# Minibinder design against a MafI family immunity protein from Actinomycetes

Target sequence: MDAVEYTAEIKELLEESLISTPSVAVDVRDLLVAGEFSLAFDTMCSWIYEDELPISSDFYERLVRLSEDLGSHDLITLMHELVTG

Starting binder: MVFVLEIVIAKLAKRLREVERLVASGEKPKGSGVSPEELVPILERVISFEDPKYRSKEFRERLRESQ

All structures and outcomes here are computed predictions, not laboratory measurements.

1. The first step is I7W/R15H, in the binder's first helix. I7 rests against target D74, while R15 lies along target E36 and L39 and forms a salt bridge with E36. The change seems to hurt predicted binding, so the starting design remains the running best. W7 reaches target D42, D74 and L75, and H15 keeps the arginine's neighbors but trades the salt bridge for a hydrogen bond. Losing the charge pair may be the cost, though the bulky tryptophan could also contribute.

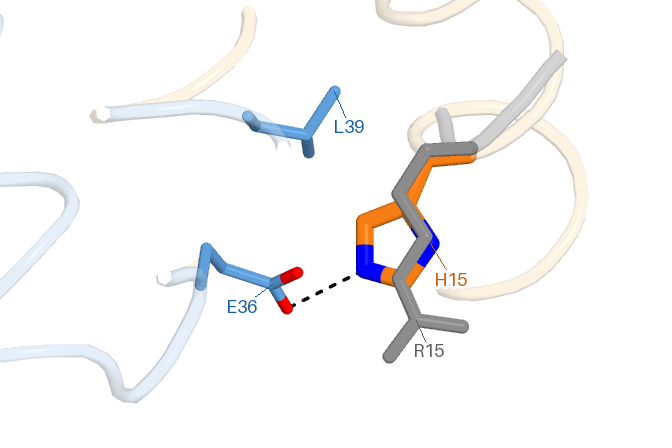
R15H beside target E36 and L39, with the old side chain in gray, the new one in orange and target residues in blue. Only one of the repeated predictions is pictured each time, with dashes for its possible hydrogen bonds; a bond that most other predictions lack is treated as absent in the text.

2. F49N replaces a phenylalanine in the second helix that touches target S23, V24 and W47. Next to the running best, the F49N variant is predicted to bind the target better, and it is carried forward. N49 gives up the ring's contacts and hydrogen-bonds to target D27. A small polar side chain probably suits this acidic neighborhood better than an aromatic ring does.

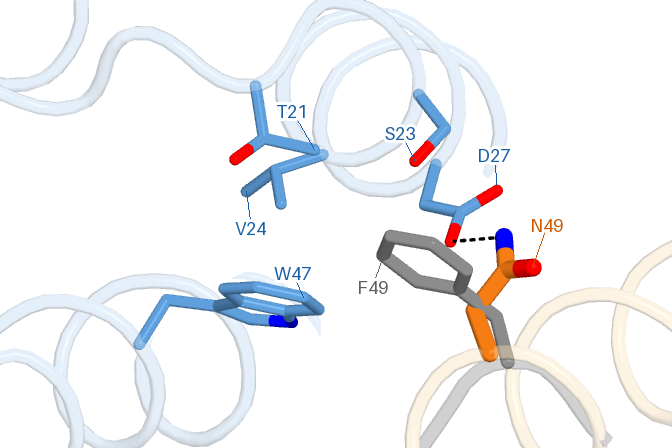
F49N with target T21, S23, V24, D27 and W47.

3. V2G removes a side chain near the binder's N-terminus that has no lasting contact with the target. Judged against the running best, V2G confers essentially no change in predicted binding, and V2 stays. G2 finds no partner either, which likely explains the lack of effect.

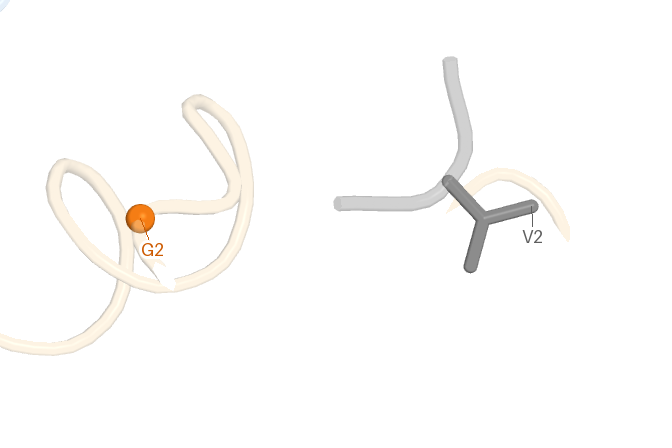
V2G, with the old binder laid onto the new pose and no target residue close enough to draw.

4. R15A/R45F/N49R alters residues that all face acidic groups: R15 pairs with target E36, R45 with target D27 and D30, and N49 hydrogen-bonds to D27. The change seems to hurt predicted binding badly and is dropped. A15 only grazes target L39 and F45 makes no stable contact, although R49 takes over the salt bridges to D27 and D30. Binder G33 also loses its backbone hydrogen bond to target A34. The new arginine apparently cannot make up for those removed.

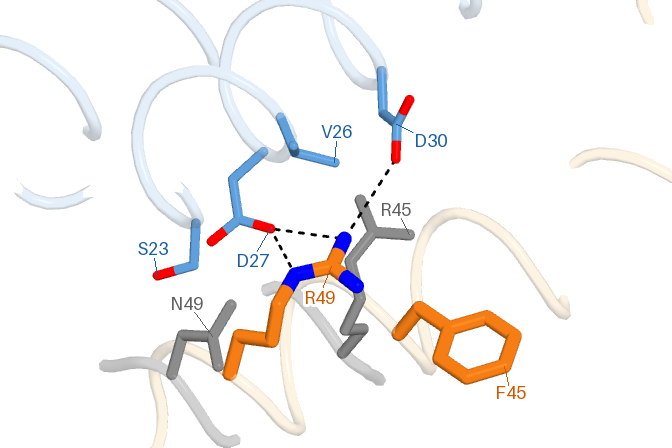
N49R and R45F with target S23, V26, D27 and D30.

5. E50Q neutralizes a binder glutamate that hydrogen-bonds to target S46 and W47. Next to the running best, the variant is predicted to bind about equally well, and it is not adopted at this step. Q50 only brushes target T43, S46 and W47. Shedding a negative charge near an acidic surface may offset the weaker contacts.

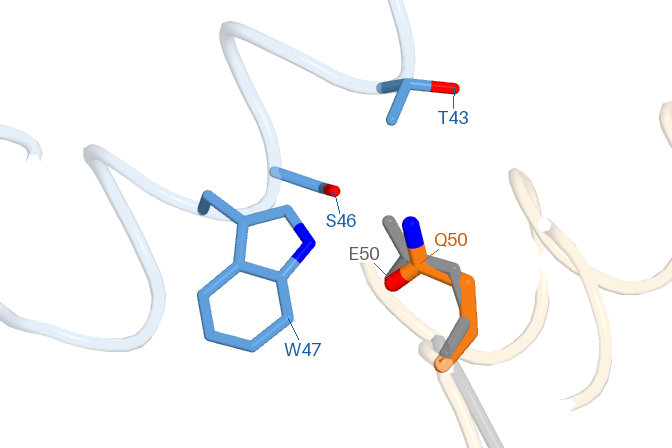
E50Q with target T43, S46 and W47.

6. V46H replaces a second-helix valine seated against target D27 and L31. Judged against the running best, V46H confers diminished binding in the prediction, so V46 stays. H46 touches the same residues and adds a hydrogen bond to the D27 backbone. The site probably prefers a compact nonpolar side chain, and the new bond may not repay the cost of burying a larger polar ring.

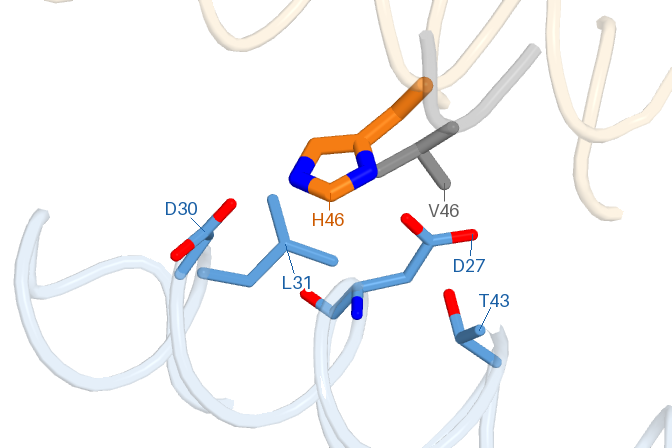
V46H with target D27, D30, L31 and T43.

7. V34H falls in the loop between the binder's helices, where the valine touches target A34. The change seems to hurt modelled binding and is set aside. H34 contacts target V33 and A34 and hydrogen-bonds to the V33 backbone, but binder G33 loses its backbone bond to A34. The larger residue may shift the loop out of a favorable position.

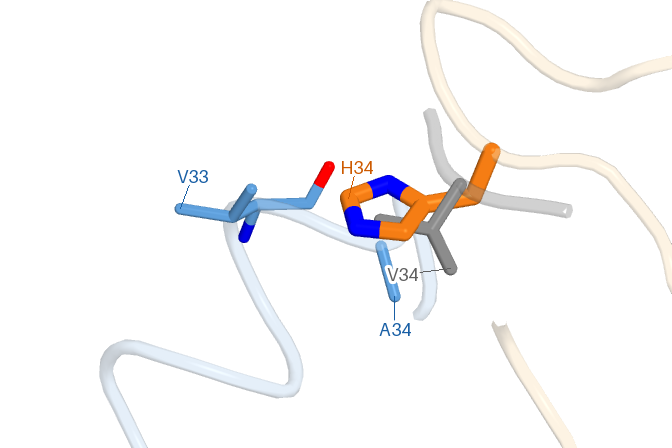
V34H with target V33 and A34.

8. L12V/L39A/L43F replaces three binder leucines. L12 leans on target L39, the binder's own L39 meets target E36, and L43 skims target L31 and L39. Next to the running best, the variant is predicted to bind worse, and the leucines stay. V12 still reaches target L39 and F43 settles against target L31 and E36, but A39 loses touch with the target. The gap at binder position 39 or crowding by the ring could be responsible; this step cannot separate them.

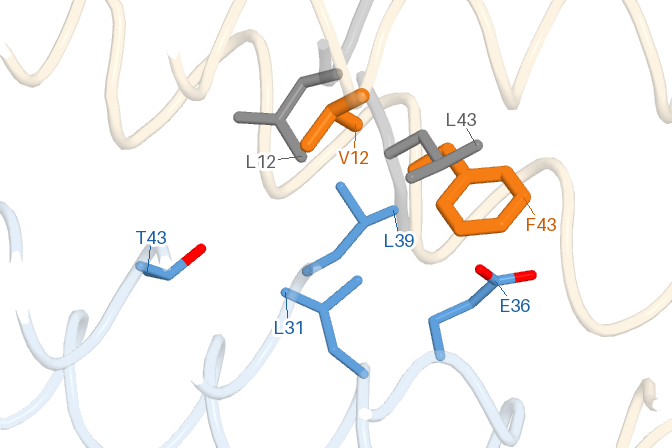
L43F and L12V with target L31, E36, L39 and T43.

9. R15A/L43K changes the arginine paired with target E36 and the leucine lying just within reach of target L31 and L39. Judged against the running best, it confers greatly diminished predicted binding and is discarded. The binder cannot be placed reliably on the target, so there are no new contacts to interpret. Removing a salt bridge while putting a charge near nonpolar side chains is a plausible cause.

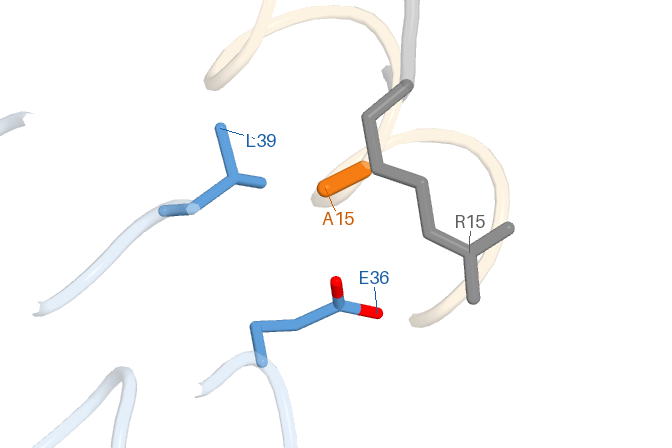
R15A with target E36 and L39.

10. R45K/V46Y alters neighbors in the second helix, where R45 forms salt bridges with target D27 and D30 and V46 sits against target D27 and L31. The change seems to hurt predicted binding severely and is not kept. K45 preserves the salt bridges, and Y46 keeps the valine's partners while bonding to the D27 backbone. However, binder N49 loses its hydrogen bond to D27 and other contacts shift, suggesting that the helix moves to accommodate the ring.

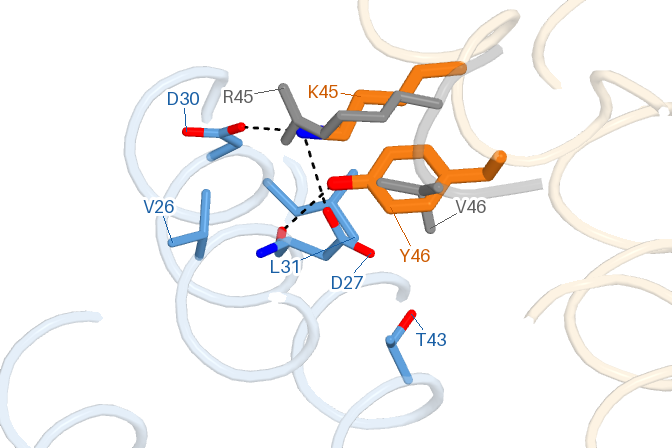
V46Y and R45K with target V26, D27, D30, L31 and T43.

11. R45K/V46R revisits the same positions facing target D27, D30 and L31. Next to the running best, this variant is predicted to bind far worse, so R45 and V46 remain. K45 holds its salt bridges and R46 adds one to D27, so the contacts alone do not explain the loss. Histidine, tyrosine and arginine are all larger and more polar than valine, which hints at a poor fit at position 46. R45K is never tried alone and may share the blame.

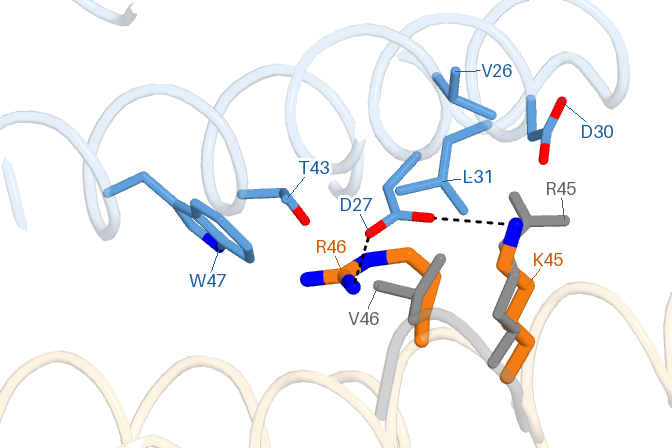
V46R and R45K with target V26, D27, D30, L31, T43 and W47.

12. E50D shortens the binder glutamate that hydrogen-bonds to target S46 and W47. Judged against the running best, E50D confers no appreciable change in computed binding and is left out. D50 retains the bond to W47, loses the one to S46 and lies near the like-charged target D27. As in step 5, the position appears tolerant of related polar side chains.

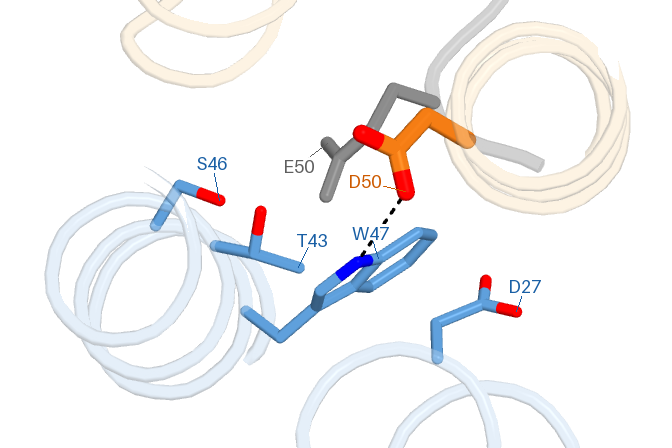
E50D with target D27, T43, S46 and W47.

13. L39H/E50Q changes the binder leucine resting on target E36 and the glutamate bonded to target S46 and W47. The change seems to help predicted binding, and the variant becomes the running best. H39 touches target A34 and E36 and hydrogen-bonds to E36, while Q50 bonds to W47. The backbone bond from binder G33 moves from target A34 to V33. Since E50Q alone makes little difference, the gain likely comes from giving E36 a polar partner, possibly with help from the glutamine.

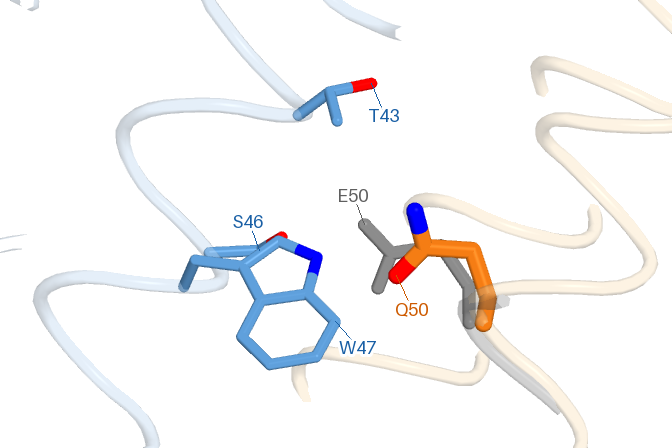
E50Q with target T43, S46 and W47.

14. R15L replaces the arginine that lies along target E36 and L39 and pairs with the charge of E36. Next to the running best, the R15L variant is predicted to bind worse, and R15 stays. L15 touches the same residues, but the salt bridge is gone, as is the hydrogen bond from binder H39 to E36. This isolated change suggests that nonpolar contact cannot substitute for the arginine's charge.

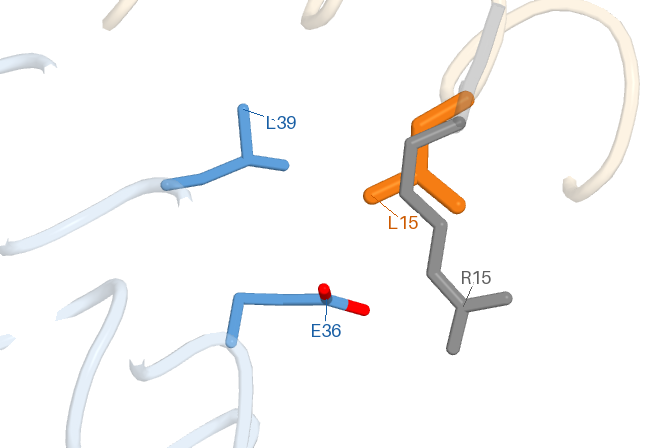
R15L with target E36 and L39.

15. V4A/P52A trims a first-helix valine touching target S46, Y49 and L75, and replaces a second-helix proline with no persistent target contact. Judged against the running best, it confers improved predicted binding, and both changes are carried forward. A4 contacts target S46, Y49 and E50, with a hydrogen bond from its backbone to E50, and binder L5 now reaches S46. The smaller side chain may let the first helix sit closer, while removing proline may steady the second. Neither effect is isolated.

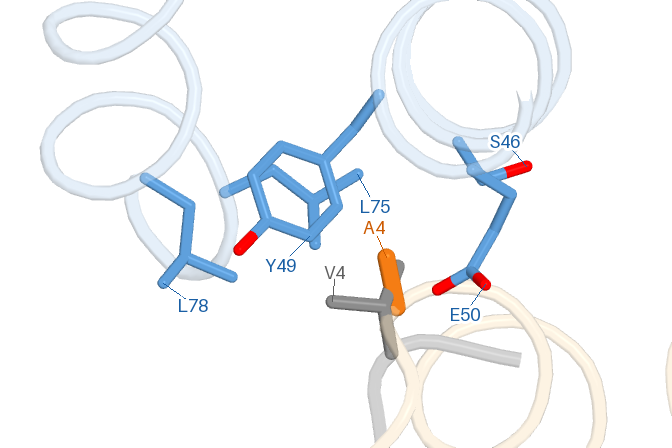
V4A with target S46, Y49, E50, L75 and L78.

16. D51S replaces a binder aspartate in the second helix that does not engage the target. The change seems to do nothing to predicted binding and is not kept. S51 also makes no lasting contact, so the charge at this position probably matters little.

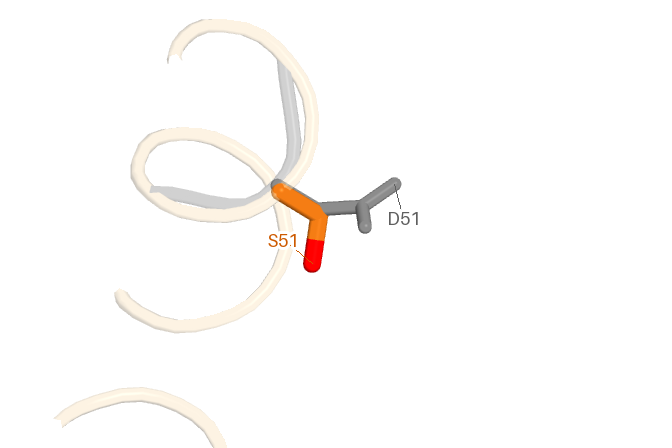
D51S, with no target residue close enough to draw.

17. R15F/S32V changes the arginine paired with target E36 and a loop serine that hydrogen-bonds to the backbone of target A34. Next to the running best, the variant is predicted to bind far worse and is dropped. F15 lies against target E36 and L39 without a salt bridge, V32 makes only glancing contact with A34 and E36, and binder G33 loses its backbone bond to target V33. Stripping neighboring polar anchors together probably loosens this end of the interface.

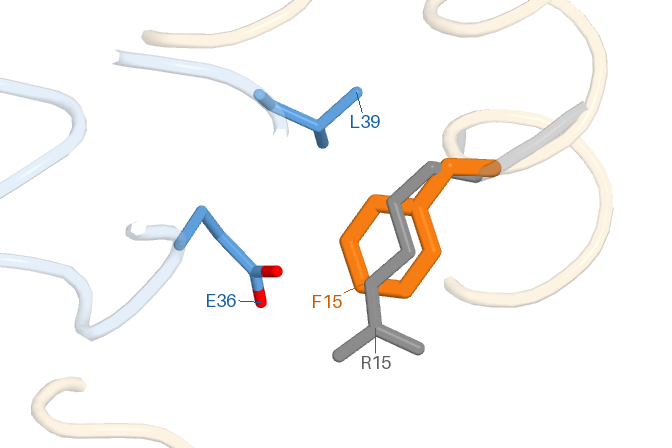
R15F with target E36 and L39.

18. V2G/S56E/R60E changes one residue near the N-terminus and two in the second helix, none in regular contact with the target. Judged against the running best, it confers improved binding in the prediction, and all three changes are kept. The backbones of binder G2 and F3 now hydrogen-bond to target E50, which loses its salt bridge with binder K57. E56 and E60 stay clear of the target. Glycine may let the chain end turn toward E50, but V2G alone is neutral in step 3, so the glutamates or changes adopted since then probably matter too.

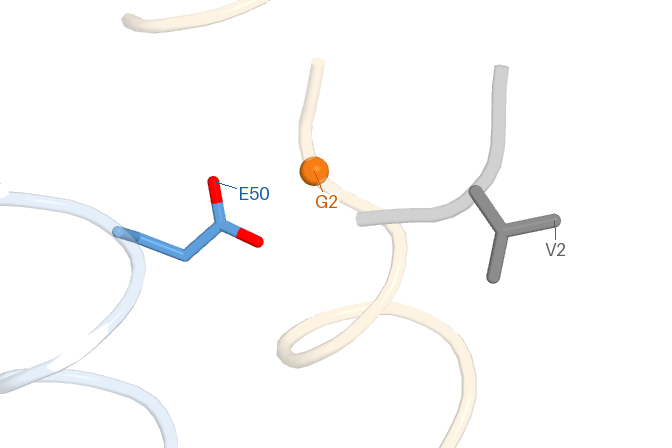
V2G near target E50, with the old binder laid onto the new pose.

19. F3E/S48A/E65A changes F3, whose backbone bonds to target E50, and two second-helix residues without stable target contacts. The change seems to do nothing to modelled binding, so the running best stands. E3 keeps the backbone bond and touches target L78, while A48 and A65 remain out of contact. A bond made through the backbone can survive a side-chain swap, which may explain the tolerance.

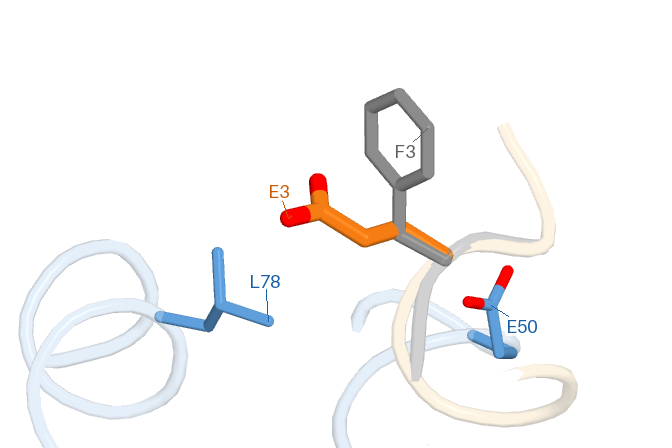
F3E with target E50 and L78.

The best design overall comes from step 18 and carries V2G/V4A/L39H/F49N/E50Q/P52A/S56E/R60E. It is predicted to bind far better than the starting design, and its interface is modelled with confidence.

Final binder: MGFALEIVIAKLAKRLREVERLVASGEKPKGSGVSPEEHVPILERVISNQDAKYREKEFEERLRESQ

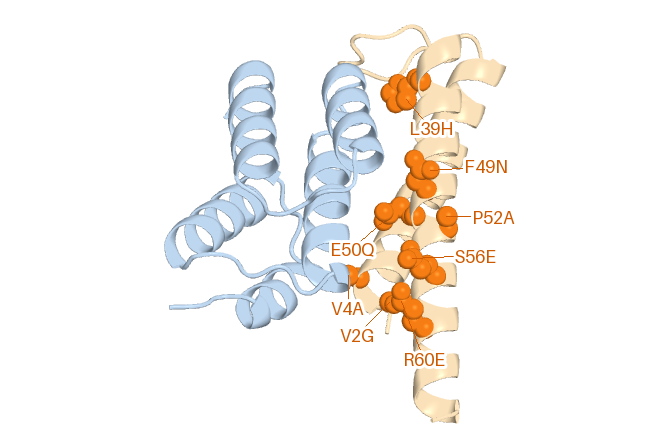
The whole final complex, with the target in pale blue, the binder in pale orange and side chains that differ from the start as orange spheres.

Against this acidic target surface, the predictions favor positive and polar partners for the carboxylates. Binder R15 pairs with target E36, R45 with target D27 and D30, and K11, which is never varied, with target D42 and D74. Every variant lacking R15 or R45 fares worse, although only R15 is tested alone. Hydrogen-bonding side chains are favored beside these salt bridges, with binder H39 facing E36 and N49 facing D27.

The predictions also favor compact residues where the chains come close: valine at binder position 46 against target D27 and L31 and, in combination with other changes, A4 and G2 where the binder's backbone meets target E50. Binder L5, I7, V8, L12 and I42 supply nonpolar contact, and the S32–G33–V34 loop holds the target's backbone at V33 and A34. Binder position 50 accepts glutamate, aspartate or glutamine. The changes to avoid are uncharged replacements for R15, large polar side chains at position 46, and substitutions that disturb the loop's hydrogen bonds, even when they add contacts of their own.